Reshaping a nanobody against the UPF0102 protein ID47_10260

The target is the UPF0102 protein ID47_10260 from Alphaproteobacteria, and the binder is a nanobody.

Target sequence: MKWTSYTKGLAAEYLASLFLLFKGYIPQARRYKTPWGEIDLIVKRGKTLVFVEVKKRKYLNCGLEAITAKQRKRIEKAGQVYLGSVNIDFNTVRFDVVIATPKRFYHLKDAWRTV

Starting nanobody, numbered sequentially along the chain: DVQLVESGGGLVQPGGSLRLSCAASESFLSRYAMAWYRQGPGEQRELVAVILTLDVTKYADSVKGRFTISRDNAKNMVYLLMSNLRPEDTAVYYCNRWRDGPWGQGTQVTVSS

Structure prediction before any mutation:
């Protein structure tokens, strides 16, 4: 088997970034890694900065499962590092999910909020 | 639109402390970058402190180490804790979304002997 889940995940993330670009979300970073967590995609539209988790699933309803509290915390920790390191024109941060299926991508806006 | 009401100002001696409060009308501040500004007599309004989503903070150089911005999303409040106050901190202090337009009345802080 030539393809690994890692290789297929990278392709899905790249294609998800293109999908979001056509919706007006300008890429800021991809696979932003820190010692405490990682964000699959960081994009911006207007003054809204969006941290995006890309989920690869066979069907949409399989992708609707909630992001675990542990995964949300890891994304949020990486987001803290990113926000501390950048000086860009934004005033709102949002957490979204993109579900990649074999047929199409689905964009779930505002998938969770910090407390 | 978000409505913001500042409070907690007053007269304080140099070296003293005050905590300013900002009550917001919206129920979820965690999404917004919030900021405190100030305007002294005859001066332009200047940025003092910013609190971003995930509680990342940034400060003007003139207040670093003395002022602390924070927020309580459950109470829909933003705070500015001011310590070791100096006469040059005398100003009307305003709370707003960072880089946003309409201003409230603000709250007066006066640092004087």
């Amino acid at each position: 088997m030539k393809w690994t889940s890692y290789t297929k995940g990278l392709a899905a993330e790249y294609l998800a970034s293109l999908f979001l670009l056509f919706k007006g979300y300008i890429p800021q970073a991809r696979r932003y890694k820190t010692p405490w967590g990682e964000i699959d995609l960081i994009v911006k539209r207007g003054k809204t900065l969006v941290f995006v988790e890309v989920k690869k699933r066979k069907y949409l309803n399989c992708g609707l499962e909630a992001i675990t509290a542990k995964q949300r915390k890891r994304i949020e920790k990486a987001g803290q590092v990113y926000l501390g390191s950048v000086n860009i024109d934004f005033n709102t941060v949002r957490f979204d999910v993109v579900i990649a299926t074999p047929k199409r991508f689905y964009h779930l806006k505002d998938a969770w909020r910090t407390v | 639109d978000v409505q913001l009401v500042e409070s907690g100002g007053g007269l304080v001696q140099p070296g003293g402390s005050l905590r300013l409060s900002c009550a917001a009308s919206e129920s979820f501040l965690s999404r917004y970058a919030m900021a405190w500004y100030r305007q002294g007599p005859g001066e332009q309004r200047e940025l003092v402190a910013v609190i971003l989503t995930l509680d990342v903070t940034k400060y003007a150089d003139s207040v670093k180490g003395r002022f602390t911005i924070s927020r309580d999303n459950a109470k829909n409040m933003v705070y500015l804790l001011m310590s070791n106050l100096r006469p040059e901190d005398t100003a009307v202090y305003y709370c707003n979304r960072w880089r946003d337009g309409p201003w409230g009345q603000g709250t007066q802080v006066t640092v004087s002997s």

Every structure and every outcome described here is a model's opinion of the interface, computed and never measured at the bench.

The first trial makes one substitution, Y to Q at position 32, in the first binding loop (CDR1). Scored against the starting design, the variant is predicted to be beneficial, by a plain margin. Y32 only grazes the target's N91 and T92. Q32 instead uses its side chain to hydrogen-bond the backbone of N91, and it also hydrogen-bonds T92. A likely reason for the gain is that a polar amide suits this polar spot better than a lightly used aromatic ring. Nearby, the binder's L52, K58 and W98 now also touch the target's I88. Q32 is carried forward.

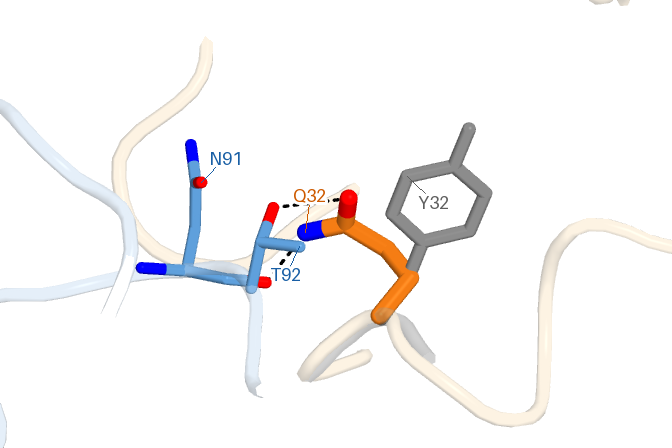
Close-up of Y to Q at position 32, with the old side chain in gray, the new one in orange and the target's N91 and T92 in blue. In every panel, a dashed line is a polar contact in that particular model; a bond that most other predictions lack is treated as absent in the text.

The second trial combines L to Y at position 52, L to K at position 54 and V to A at position 56, all in the second loop (CDR2), with R to H at position 99 in the third (CDR3). Together these changes are predicted to hurt binding badly, and the model finds no reliable placement for the variant. In the best design so far, L54 lies against the target's E76, G79, Q80, F95 and T114, while L52 and V56 both reach L83. A charged lysine probably suits L54's partly greasy surroundings poorly, but four substitutions arrive together and none can be singled out. The best design so far stays as it was.

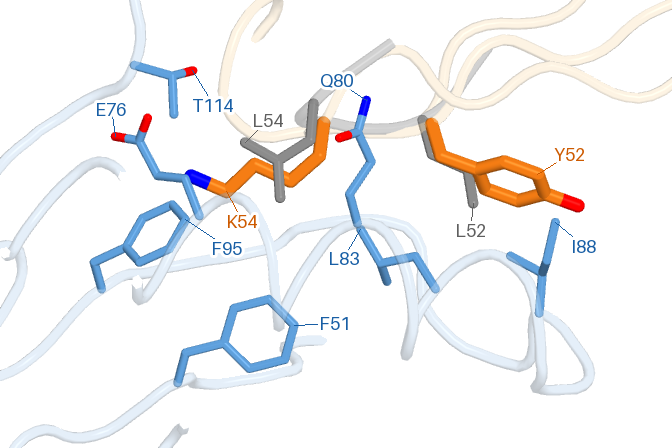
Close-up of L to K at position 54 and L to Y at position 52, laid onto the earlier design's pose, near the target's E76, Q80, L83, I88 and F95.

The next trial brings S to T at position 27, S to N at position 30, V to Q at position 50 and W to A at position 98. Engagement of the target is predicted to wane, plainly though not drastically. T27 touches nothing, as S27 did, and N30 keeps the same faint contact with R113 and T114. The larger change is at position 98 in CDR3, where W98 rests on the target's I88 and the much smaller A98 sits against N91 instead. L52, K58 and R99 lose their contacts with I88 too. Losing the bulk of tryptophan may explain the drop, though the edits are not separated. None is kept.

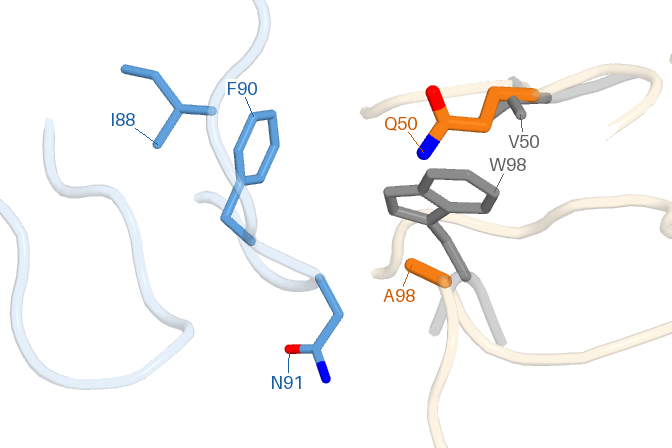
Close-up of W to A at position 98 and V to Q at position 50, with the target's I88, F90 and N91.

Four neighbors in CDR1 change next: S to K at position 30, R to K at position 31, Q to P at position 32 and A to G at position 33. When they are introduced into the best design so far, predicted binding declines sharply, and the modelled pose is lost. This stretch had been well anchored: R31 and A33 pair backbone to backbone with the target's V93 and N91, R31 forms a salt bridge with D110, and Q32 hydrogen-bonds N91 and T92. Proline's side chain cannot form hydrogen bonds, which plausibly contributes, but the blame is shared among four edits. The best design so far is unchanged.

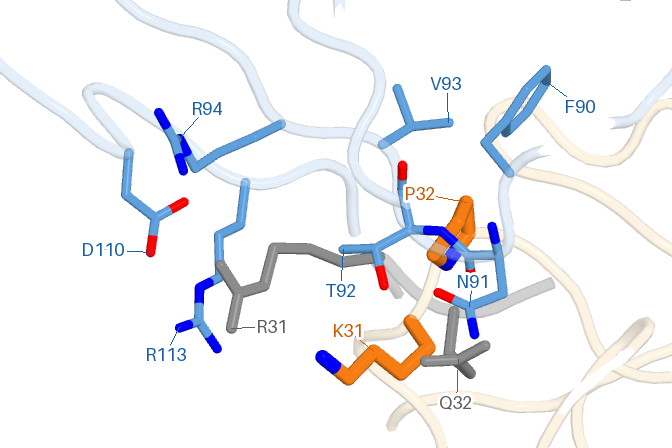
Close-up of R to K at position 31 and Q to P at position 32, laid onto the earlier design's pose, near the target's N91, T92, V93, D110 and R113.

The following trial joins S to N at position 30, T to I at position 53 and W to K at position 98. For binding to the target, the set is predicted to be strongly detrimental, again with no trustworthy pose. Before the change, S30 brushes R113 and T114, T53 lies against V93, and W98 covers I88. Isoleucine gives up threonine's hydroxyl and lysine replaces a large aromatic with a charge, but this trial cannot say which matters. All three substitutions are dropped.

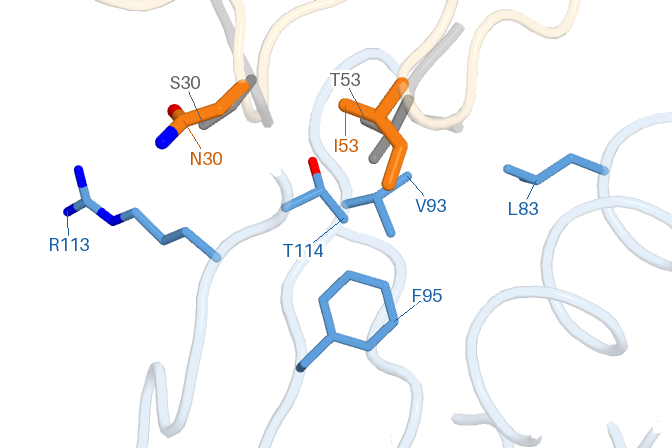
Close-up of T to I at position 53 and S to N at position 30, with the target's L83, V93, F95, R113 and T114.

Now W to K at position 98 is tried alone. The variant's grip on the target is predicted to loosen greatly, and no dependable pose emerges. With a single edit, the result belongs to this residue, at least in this background. W98 rests on the target's greasy I88; a charged, flexible lysine is probably a poor stand-in for that contact when nothing else changes. W98 stays.

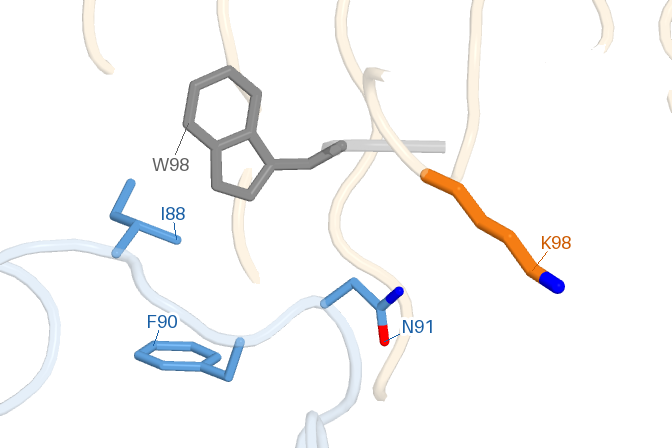
Close-up of W to K at position 98, laid onto the earlier design's pose, near the target's I88, F90 and N91.

The same W to K at position 98 returns, accompanied by L to S at position 29 and L to Y at position 52. Scored together, they are predicted to be beneficial, a plain improvement on the best design so far. K98 now forms a salt bridge with the target's D89, its side chain hydrogen-bonds the backbone of F90, and its own backbone bonds to N91. Y52 leaves L83 and I88 to lie against F90, and S29 just reaches R113. The likely reason is that lysine has found an acidic partner, something it needs its companions for, though which one is unresolved. S29, Y52 and K98 are all carried forward.

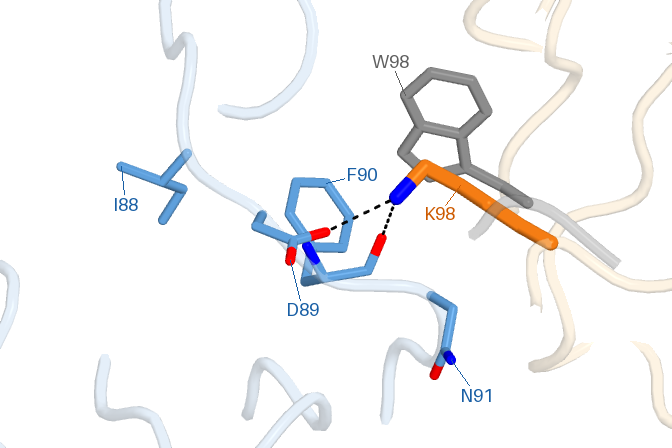
Close-up of W to K at position 98, with the target's I88, D89, F90 and N91.

A single CDR3 substitution follows, R to N at position 99. This change is predicted to be neutral for binding. R99 has no steady contact with the target in the best design so far, whereas N99 hydrogen-bonds D89; elsewhere, R31 loses its packing against D110. Replacing a residue that was doing little at the interface probably costs little. R99 remains for now.

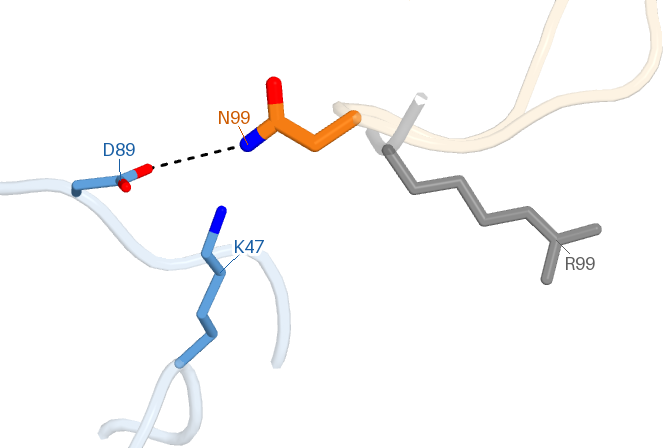
Close-up of R to N at position 99, with the target's K47 and D89.

Next come Q to E at position 32, Y to I at position 52 and V to W at position 56. Engagement of the target is predicted to wane severely, and the model cannot place the variant with confidence. Q32 was grazing N91 and T92, Y52 was lying on F90, and V56 was tucked against Q80 and L83. Tryptophan is far larger than valine and may simply not fit there, though the other two edits could also contribute. None is kept.

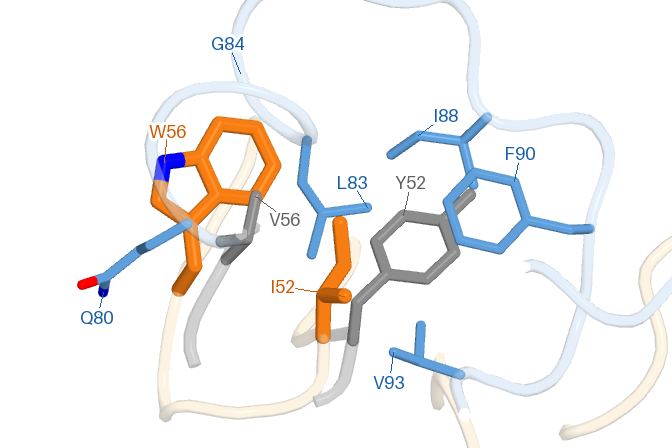
Close-up of V to W at position 56 and Y to I at position 52, with the target's Q80, L83, F90 and V93.

Another trio is R to T at position 31, Y to F at position 52 and K to R at position 98. When they enter the best design so far, predicted binding declines steeply. T31 keeps the backbone pairing with V93 but loses the salt bridge with D110, along with the awkward closeness to the target's R94 and R113. F52 still covers F90 and adds I88. R98 keeps its bonds to F90 and N91 but not the salt bridge with D89. So much contact survives that the interface does not clearly explain so large a fall. The best design so far stands.

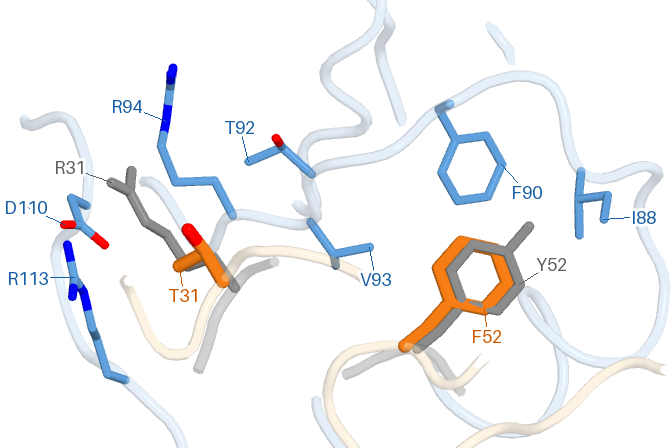
Close-up of R to T at position 31 and Y to F at position 52, with the target's I88, F90, V93, D110 and R113.

The next combination is Q to Y at position 32, Y to L at position 52 and K to G at position 98. For binding to the target, it is predicted to be heavily detrimental. Y32 touches N91 and T92 as lightly as Q32 did, and L52 spreads over L83, I88 and F90. At position 98, however, the salt bridge with D89 and the hydrogen bonds to F90 and N91 vanish. Glycine has no side chain to replace lysine's, a probable contributor, though not an isolated one. The three edits are discarded.

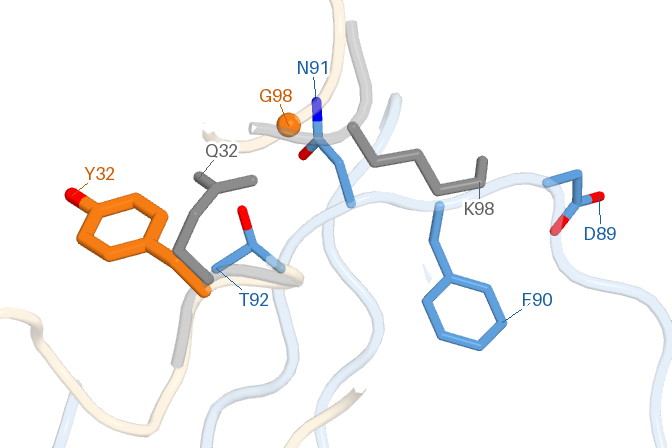
Close-up of K to G at position 98 and Q to Y at position 32, with the target's D89, F90, N91 and T92.

One small substitution is tested alone: V to I at position 56. The variant's grip is predicted to loosen greatly. Oddly, I56 rests on the same target residues as V56, Q80 and L83, so the contacts do not explain the result. Perhaps even one extra carbon crowds this spot. V56 is retained.

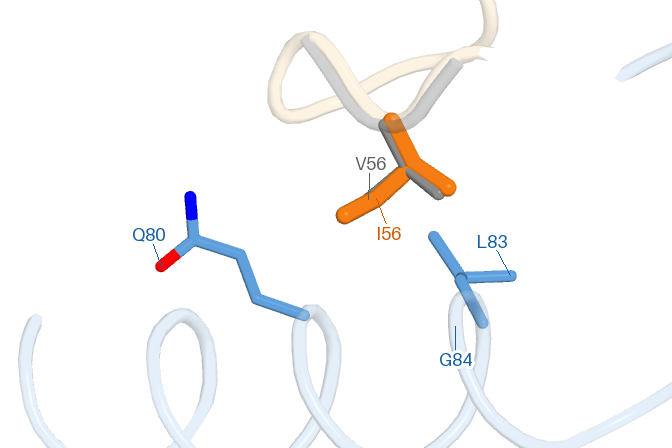
Close-up of V to I at position 56, with the target's Q80, L83 and G84.

Three residues change next: S to L at position 30, T to L at position 53 and L to D at position 54. Scored as a set, they are predicted to be strongly detrimental, with no credible pose. S30's side chain had hydrogen-bonded the backbone of T114, T53 had covered V93, and L54 had lain among E76, G79, Q80 and T114 while its backbone bonded to Q80. Aspartate would bring a negative charge close to the target's negative E76, a plausible source of trouble, but the other edits cannot be excluded. The best design so far is untouched.

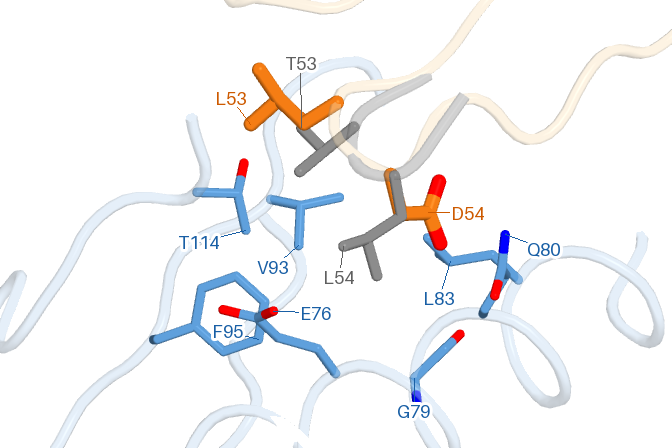
Close-up of L to D at position 54 and T to L at position 53, laid onto the earlier design's pose, near the target's E76, Q80, L83, V93 and T114.

The next set is S to G at position 30, Y to D at position 52, L to V at position 54 and K to A at position 58. Together these substitutions are predicted to hurt binding severely, and the pose dissolves. They strike several anchors at once: S30 at T114, Y52 on F90, L54 beside the helix residues E76, G79 and Q80, and K58, whose side chain hydrogen-bonds the backbone of L83 and V86. Alanine cannot make K58's hydrogen bonds, which probably accounts for part of the loss. Nothing is carried forward.

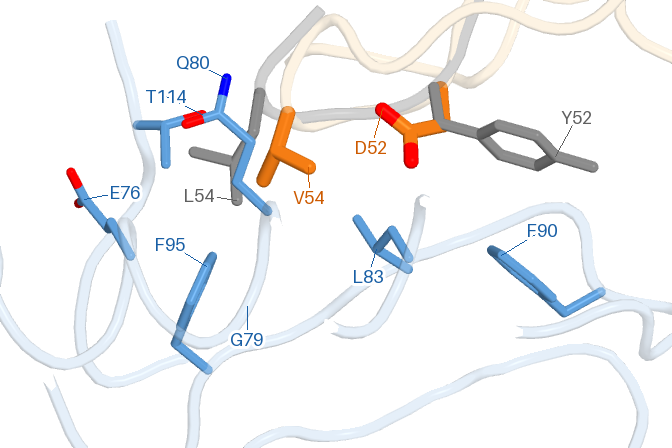
Close-up of L to V at position 54 and Y to D at position 52, laid onto the earlier design's pose, near the target's E76, Q80, L83, F90 and T114.

Four CDR2 substitutions follow: Y to I at position 52, T to S at position 53, L to I at position 54 and V to L at position 56. Engagement of the target is predicted to wane drastically, and the modelled pose shifts. I54 merely grazes V115, while L56 now covers G79, Q80, L83 and F95. D55 gains a salt bridge with K73 but also comes near the like-charged E76, and K98 loses its bonds to D89 and N91. Isoleucine, although the same size as leucine, has a different shape and seems not to replace it here, with the usual caution about combined edits. All four are rejected.

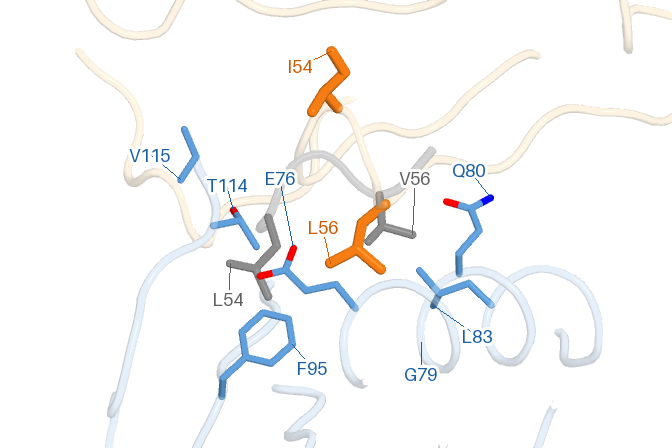
Close-up of V to L at position 56 and L to I at position 54, with the old binder laid onto the new pose, near the target's G79, Q80, L83, F95 and V115.

This trial combines F to I at position 28, R to N at position 31, R to Q at position 97 and R to N at position 99. When they are introduced into the best design so far, predicted binding improves plainly. N31 gives up the salt bridge with D110 and the closeness to the positively charged R94 and R113. It keeps the backbone pairing with V93 and adds a side-chain hydrogen bond to that residue's backbone, which may be why it suits the site. S30 and T53 now hydrogen-bond T114, and Q32 bonds T92 again, while K98 loses its salt bridge with D89. I28 makes no steady contact, and Q97 and N99 only skim N91. All four are carried forward, with the credit undivided.

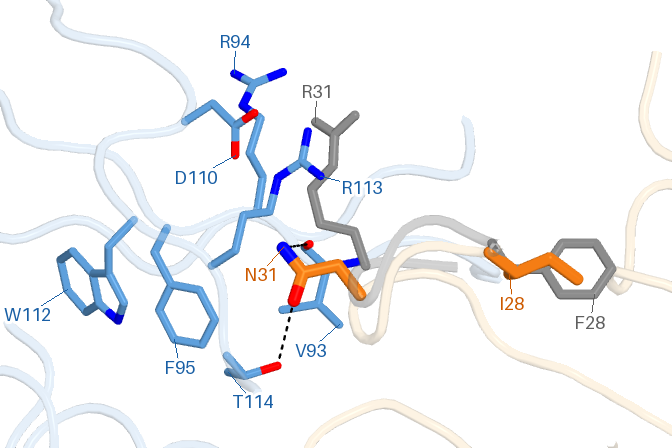
Close-up of R to N at position 31 and F to I at position 28, with the target's V93, R94, D110, R113 and T114.

The last trial makes a single substitution, Y to W at position 52. For binding to the target, it is predicted to be strongly detrimental. W52 still lies against F90 and even gains a side-chain hydrogen bond to its backbone, while N31 adds contact with R113. The listed contacts therefore do not account for the drop; tryptophan's greater bulk is one possibility. Y52 stays.

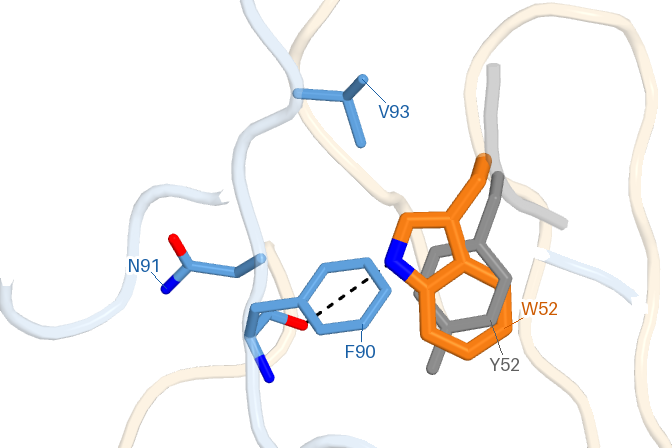
Close-up of Y to W at position 52, with the target's F90, N91 and V93.

The best design overall is therefore the one from the trial that introduced I28, N31, Q97 and N99. It is predicted to be far better than the starting design, with a confidently modelled interface.

Final nanobody: DVQLVESGGGLVQPGGSLRLSCAASESISSNQAMAWYRQGPGEQRELVAVIYTLDVTKYADSVKGRFTISRDNAKNMVYLLMSNLRPEDTAVYYCNQKNDGPWGQGTQVTVSS

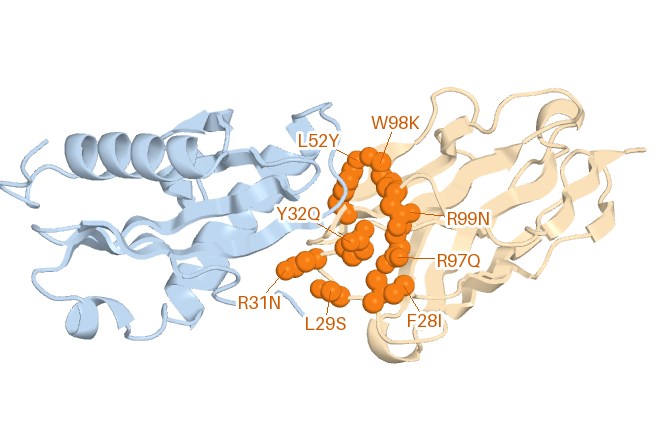
The whole final complex, with the target in pale blue, the binder in pale orange and the side chains that differ from the start shown as orange spheres.

What does this target want from a binder? The predictions favor a CDR1 that runs along the strand residues N91 to V93, with A33 and N31 pairing through their backbones and small polar side chains at positions 29 to 32 reaching N91, V93, R113 and T114. The clearest evidence is Q32, which helped on its own; proline, glutamate and tyrosine there all appeared in losing combinations.

In CDR2, the predictions favor Y52 on F90, T53 by V93 and T114, L54 beside the helix, a compact V56 against Q80 and L83, and K58 bonding to backbone. The firmest warnings are against W52 and I56, which failed alone. Every replacement tried at position 54 also failed, but always in company.

In CDR3, K98 appears useful for reaching F90 and N91, but only in the right setting: alone it failed, and beside S29 and Y52 it was part of a gain. Its salt bridge with D89 is not essential, since the final design lacks it. Position 99 tolerates asparagine, and D100, never varied, pairs with the target's K47. Above all, the predictions advise keeping side chains matched in size and polarity to their spot, and remembering that a contact list alone does not always foretell the outcome.